Q: The target is a low-complexity protein from Gammaproteobacteria: MISVHDRKGLCTLLTLEVNTLQGADLRDRNLENANLVQFDLRDVDFRGANLIGADLRLSNLSGADLRGADISAADFAGANLEGAKTDGPLIPIMSII

The starting binder is this nanobody: QVQLVESGGGSVQAGGSLRLSCAASGRGSSSYAMAWFRQAPGKERENVAVINSGGDTTYYAESVKGRFTISRDNAKNTVYLQMNSLKPEDTAVYYCAAGEILGSGSNPYLLVYYWGQGTQVTVSS

A model of the two together, with the target as the first chain:
Amino acid sequence: MISVHDRKGLCTLLTLEVNTLQGADLRDRNLENANLVQFDLRDVDFRGANLIGADLRLSNLSGADLRGADISAADFAGANLEGAKTDGPLIPIMSII
Amino acid sequence: QVQLVESGGGSVQAGGSLRLSCAASGRGSSSYAMAWFRQAPGKERENVAVINSGGDTTYYAESVKGRFTISRDNAKNTVYLQMNSLKPEDTAVYYCAAGEILGSGSNPYLLVYYWGQGTQVTVSS
Repeated sequence: MISVHDRKGLCTLLTLEVNTLQGADLRDRNLENANLVQFDLRDVDFRGANLIGADLRLSNLSGADLRGADISAADFAGANLEGAKTDGPLIPIMSII
Repeated sequence: QVQLVESGGGSVQAGGSLRLSCAASGRGSSSYAMAWFRQAPGKERENVAVINSGGDTTYYAESVKGRFTISRDNAKNTVYLQMNSLKPEDTAVYYCAAGEILGSGSNPYLLVYYWGQGTQVTVSS
């Protein structure tokens, strides 16, 4: 069983009878301000989800489907977005010092 | 919706310089990260440079570092690419892009929302 809480820890936003969220169907779910830090979200279907203000730092979003999701103000610092599907091209950037 | 119009392309001899401009218009256009891409004949489109919305963080492809400079003037809603020490290998169609930087540190991504129509740069030896 996996539970997702808001980033303040005040509310449970969802609970699933699963051992992993990998490949989960989370379409159209309300995950506003969700605490998803360091979650394994590989291949999750987030189409249409409300991810406004979600904390996705250090999460593994490889192969996740974010088309139609609202990612306004979401924090992706350190997240793995390889192969994620988005509402436009998602292109790796190399940092130059 | 955002519109991007590139200008400043043309022909120049190797070792020369060009400055590309990209004028952005439309609702929210000043809030985006901006980037330059290029596509040479028979090659995939590649990222050349990225600048964040505030103009204080920049990224460059290894092939252009030290020669190209991305900058922006948010009062004019315009992004620039100063290209110095041009080489024949820099010949391509250059595209302006607007989007959002996701992630940070060693693993950032650019999510591209809008593309310009492109401007040709030709560098002859």

Where do they meet?

A: Mainly along the target's L90–P92 strand and the loops around it. The nanobody's CDR3 runs beside that strand, its P108, L110 and V112 forming backbone hydrogen bonds with target I93, I91 and P89. Binder F37 covers target I91, while V50 and I101 lean on target I93. Numbering is sequential along each chain, with no antibody scheme.

Structures and outcomes alike are computed rather than measured, by comparing predicted interfaces. Each step mutates the template, the best design so far.

Q: What does N107Q/Y109L/L111I do?

A: In the template, CDR3's N107 grazes target A79, Y109 lies against L81 and L90–P92, and L111 rests on T86, G88 and L90. The variant ranks far lower, with no reliable placement on the target. Reshaping two packing side chains probably hurts, though the three effects can't be separated.

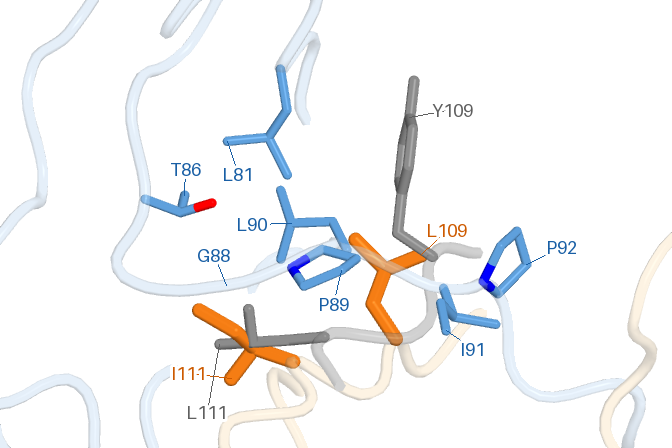
Y109L and L111I near target L81, T86 and G88–P92, with old side chains gray, new ones orange and target residues blue. In every panel, a dashed line is a polar contact in that particular model; the text follows the consensus of the predictions, so the two can differ.

Q: And L111M alone?

A: This replaces the leucine on target T86, G88 and L90, and it ranks lower. The binding pose becomes uncertain. Methionine is also hydrophobic, so leucine's branched shape may be what fits.

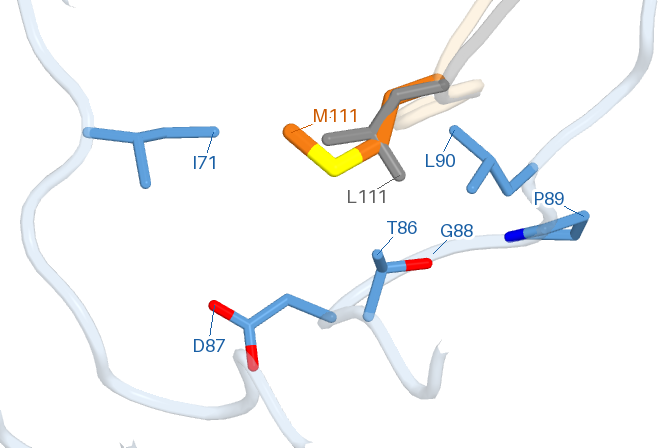
L111M beside target I71 and T86–L90.

Q: What about Y59L, in CDR2?

A: The tyrosine sits against target I93 and S95. The ranking hardly moves, so the template stays. Leucine only brushes I93, M94 and I96. Binder G103 and S104 gain hydrogen bonds to the target backbone and W115 meets target I91, while I101 leaves I93. These shifts may cancel out.

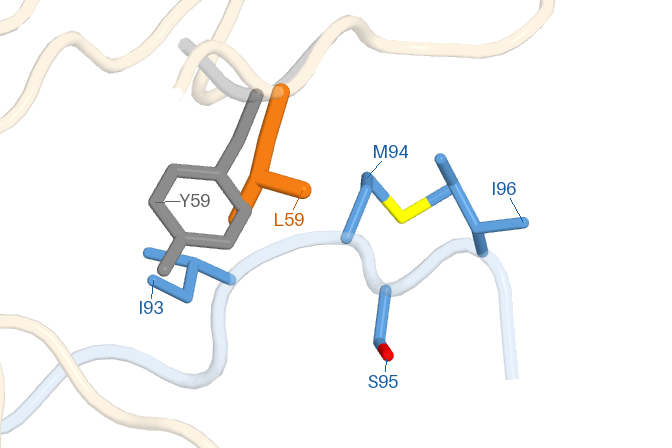
Y59L beside target I93–I96.

Q: How does S104A/G105Y/L110I fare?

A: In CDR3, S104 skims target A77 and G78, G105 has no lasting contact, and L110 bonds to I91's backbone while touching I93. The result is about level and isn't kept. I110 preserves both contacts, as suits a bond made by the main chain. A104 settles on target G78, Y105 grazes S95 and W115 reaches I91, without evident benefit.

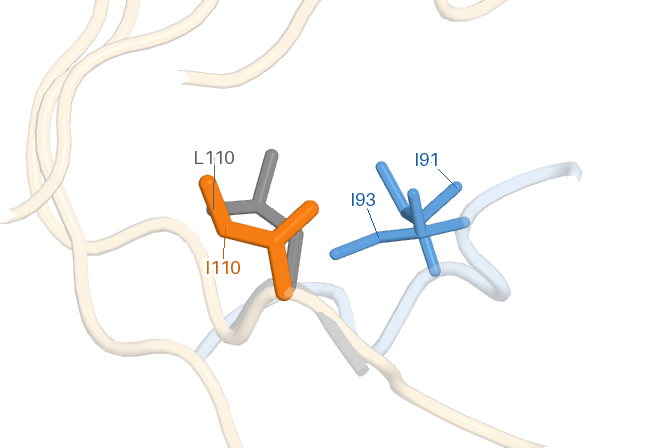
L110I with target I91 and I93.

Q: And G103Y/S104K/V112Y?

A: Binder G103 and S104 lightly touch the target's F76–G78 loop, and V112 pairs with P89's backbone. This step ranks far lower and yields no trustworthy pose. Three larger side chains may crowd places where the backbones run close.

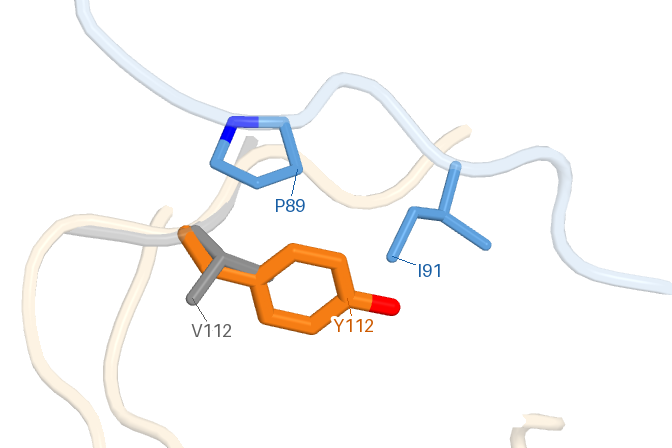
V112Y laid onto the template's pose, near target P89 and I91.

Q: What happens with L111A?

A: Trimming the leucine that covers target T86, G88 and L90 ranks lower. The nanobody has no clear placement. Alanine presumably leaves a gap and, taken with methionine, suggests that both size and shape matter here.

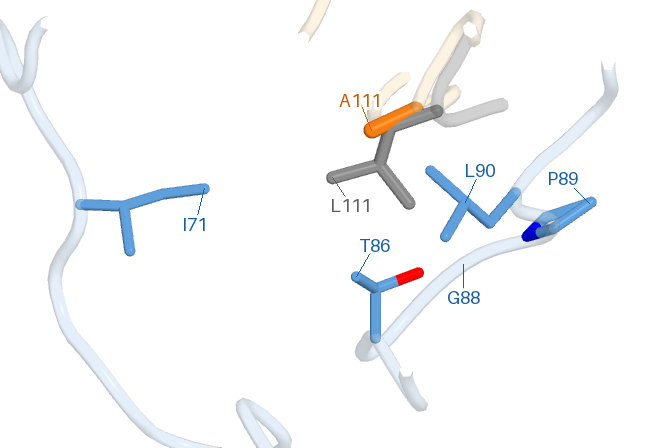
L111A near target I71, T86 and G88–L90.

Q: And Y109A?

A: This removes the ring spanning target L81, L90, I91 and P92. The design ranks lower, its pose unresolved. A methyl group probably can't bridge the target's loop and strand as the ring does.

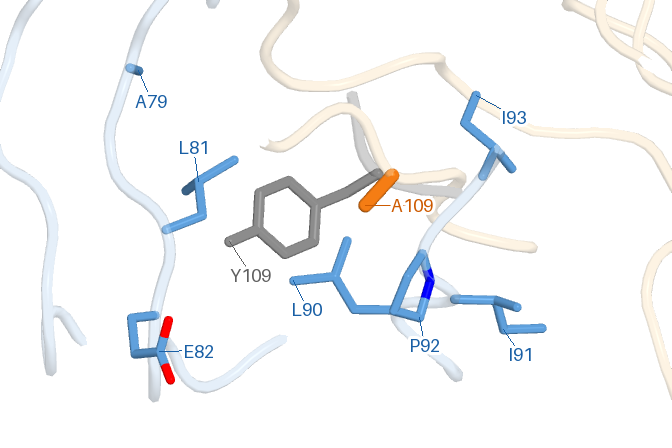
Y109A facing target L81 and L90–I93.

Q: What of P108F/Y109I/L111Y?

A: Binder P108 bonds to and rests on target I93, Y109 spans L81 and the strand, and L111 covers T86, G88 and L90. Together the mutations rank far lower, and no dependable pose emerges. That fits the single mutations at 109 and 111, leaving phenylalanine's part unknown.

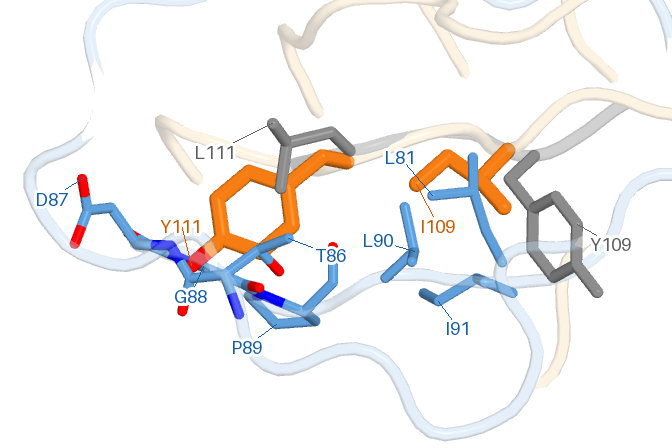
Y109I and L111Y laid onto the template's pose, by target L81 and T86–I91.

Q: How about Y59F?

A: The tyrosine on target I93 and S95 loses only its hydroxyl. It ranks about the same, and the starting design remains the template. F59 keeps I93 but loses S95, and binder L111 slips off target L90. The hydroxyl appears dispensable.

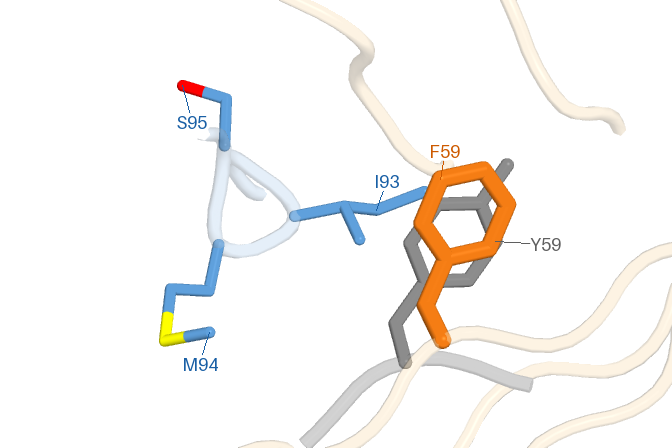
Y59F beside target I93–S95.

Q: What does E100R do?

A: This CDR3 glutamate has no stable contact with the target. With arginine the design ranks higher and becomes the template. R100 hydrogen-bonds to the backbone of target I71 and A74, probably because its long side chain brings donors to exposed carbonyls, which glutamate cannot do. Binder G103 and S104 also gain bonds to the backbone of target F76 and G78, though L102 loses I71.

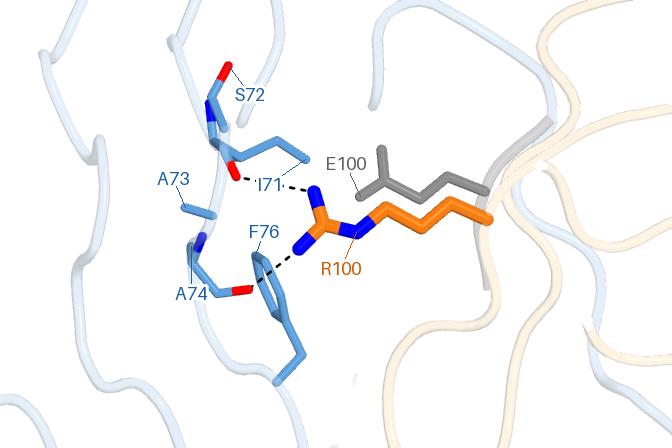
E100R at target I71–A74 and F76.

Q: And R100I?

A: This exchanges the arginine bonded to target I71 and A74 for a branched hydrocarbon. It ranks far lower, without a convincing pose. Isoleucine's side chain can't form those bonds, though that may not be the whole reason, since the starting design finds a pose without them.

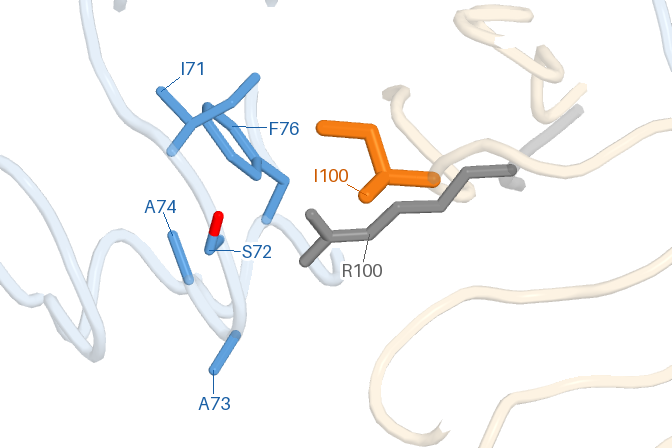
R100I at target I71–A74 and F76.

Q: What about P108A?

A: The proline lies against target I93 and shares a backbone hydrogen bond with it. Alanine ranks higher and joins R100 in the template. It keeps both interactions, so the contacts don't explain the gain. Perhaps the backbone pairs more comfortably without proline's ring.

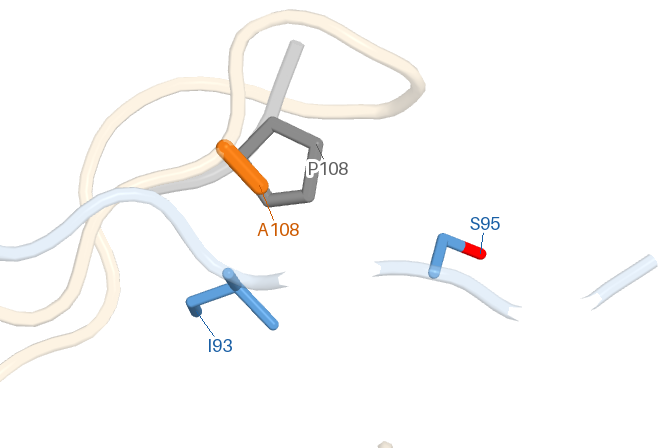
P108A near target I93 and S95.

Q: How does Y59E do?

A: It puts a charge where tyrosine meets target I93 and S95. The ranking is essentially unchanged, so tyrosine stays. E59 retains only S95, and binder K65 loses target I96, while L111 and W115 pick up L90 and I91. Position 59 seems tolerant of quite different chemistry.

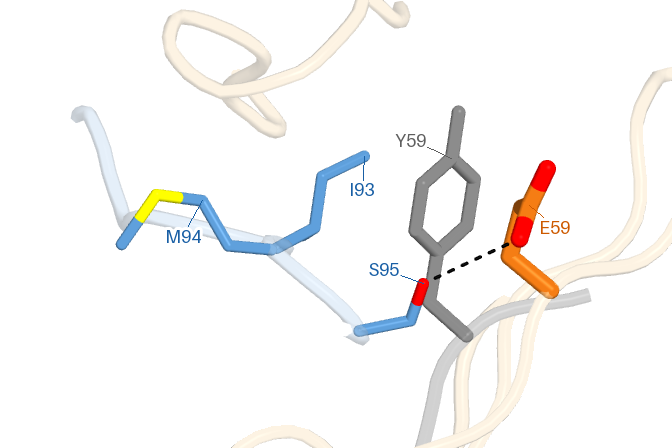
Y59E beside target I93–S95.

Q: And G28T/R100Q/Y113D?

A: Neither G28 in CDR1 nor Y113 in CDR3 touches the target consistently, whereas R100 bonds to I71 and A74. The combination ranks far lower. None of the new residues holds a contact. Binder Y59 and K65 lose target S95 and I96, although L111 gains L90. Losing arginine's bonds is the likeliest cause, but the other mutations could alter the loops' shapes.

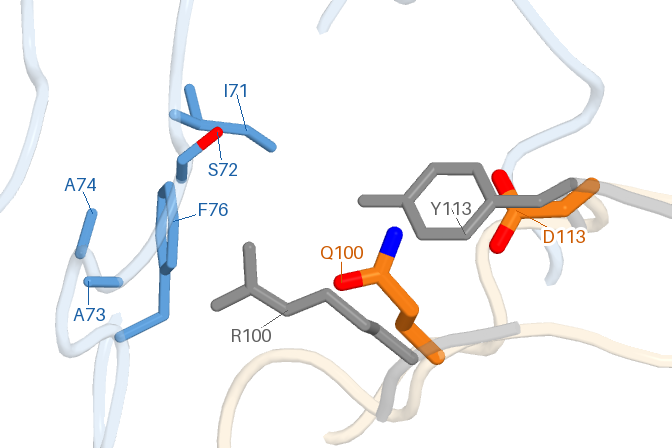
R100Q and Y113D with target I71–A74 and F76.

Q: What happens with L102Y?

A: This CDR3 leucine nestles against target F76 and L81. Tyrosine ranks far lower, leaving the complex poorly defined. That hydrophobic patch may lack room for a longer, rigid side chain with a polar tip.

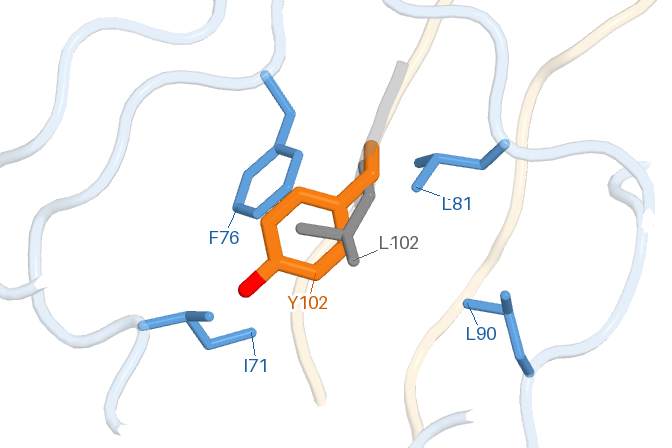
L102Y laid onto the template's pose, among target I71, F76, L81 and L90.

Q: And G103A/S104L/L111D?

A: Binder G103 and S104 bond to the backbone of target F76 and G78, and L111 rests on T86 and G88. The variant ranks far lower and can't be placed with confidence. Plausibly each contributes: alanine restricts the backbone, leucine removes serine's hydroxyl, and aspartate brings charge to a packing site.

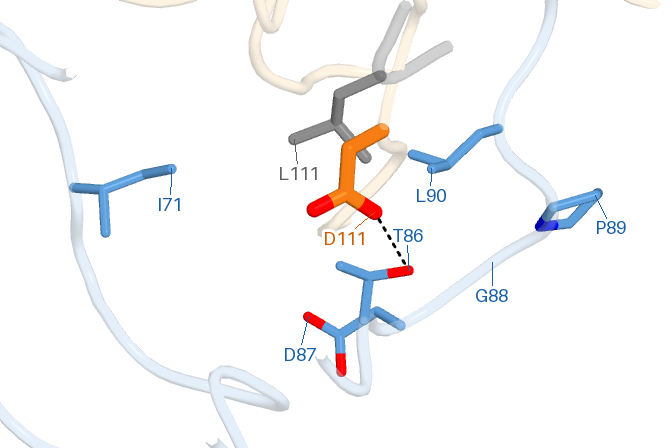
L111D near target I71 and T86–L90.

Q: What does S106Y/N107S/Y109W do?

A: In CDR3, S106 has no regular partner, N107 brushes target A79 and N80, and Y109 covers L81 and L90–P92. This step ranks higher, and all three mutations enter the template. W109 keeps tyrosine's contacts and adds target N80, S107 hydrogen-bonds to A79's backbone, and Y106 grazes M94 and S95. Binder Y59 also gains M94. The broader ring and the new bond are both plausible reasons, but neither is isolated.

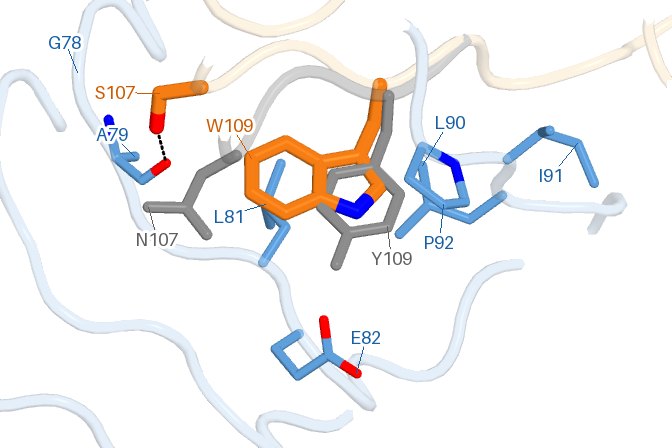
Y109W and N107S by target G78, A79, L81 and L90–P92.

Q: And W109M?

A: The tryptophan spans target N80, L81 and L90–P92. Methionine ranks far lower. It still touches the strand but loses N80 and L81, suggesting that a broad, flat ring is needed to cover loop and strand together.

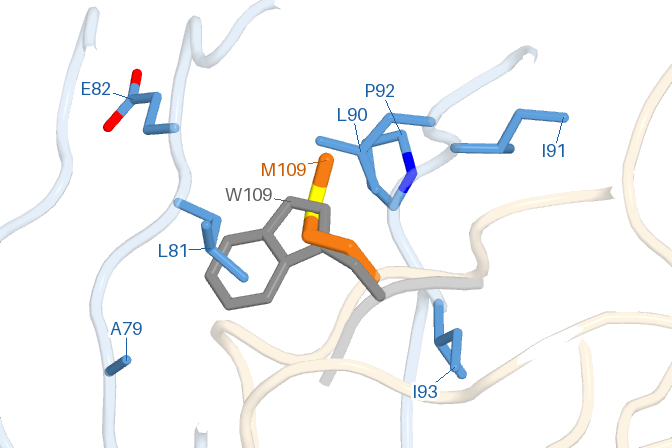
W109M facing target A79, L81, E82 and L90–I93.

Q: Which design ranks highest overall?

A: The one carrying E100R/S106Y/N107S/P108A/Y109W. It ranks far higher than the start, and its predicted interface is moderately confident. Whether it really binds is unknown.

Its sequence is: QVQLVESGGGSVQAGGSLRLSCAASGRGSSSYAMAWFRQAPGKERENVAVINSGGDTTYYAESVKGRFTISRDNAKNTVYLQMNSLKPEDTAVYYCAAGRILGSGYSAWLLVYYWGQGTQVTVSS

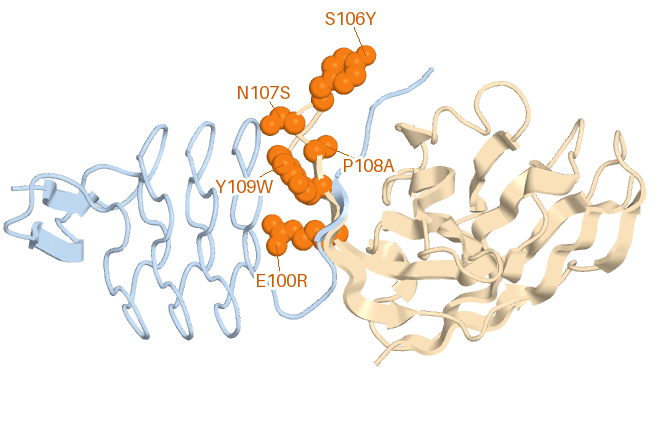
The whole final complex, with the target pale blue, the binder pale orange and side chains that differ from the start as orange spheres.

Q: What does this target want from a binder?

A: The predictions favor a CDR3 whose backbone at 108, 110 and 112 pairs with target I93, I91 and P89, with alanine preferred to proline at 108. Around that, they favor arginine at 100 for the backbone of target I71 and A74, and a large aromatic at 109 to bridge L81 and the strand. Leucine suits 102, against target F76 and L81, and 111, against T86 and G88. Small residues at 103, 104 and 107 can bond to the backbone of the target's F76–A79 loop, though these positions are only mutated in combination.

Binder position 59 accepts several side chains, and 110 appears to tolerate isoleucine. The predictions disfavor giving up R100, removing the ring at 109, putting tyrosine at 102 or replacing L111, and probably adding bulk at 103 and 104 together.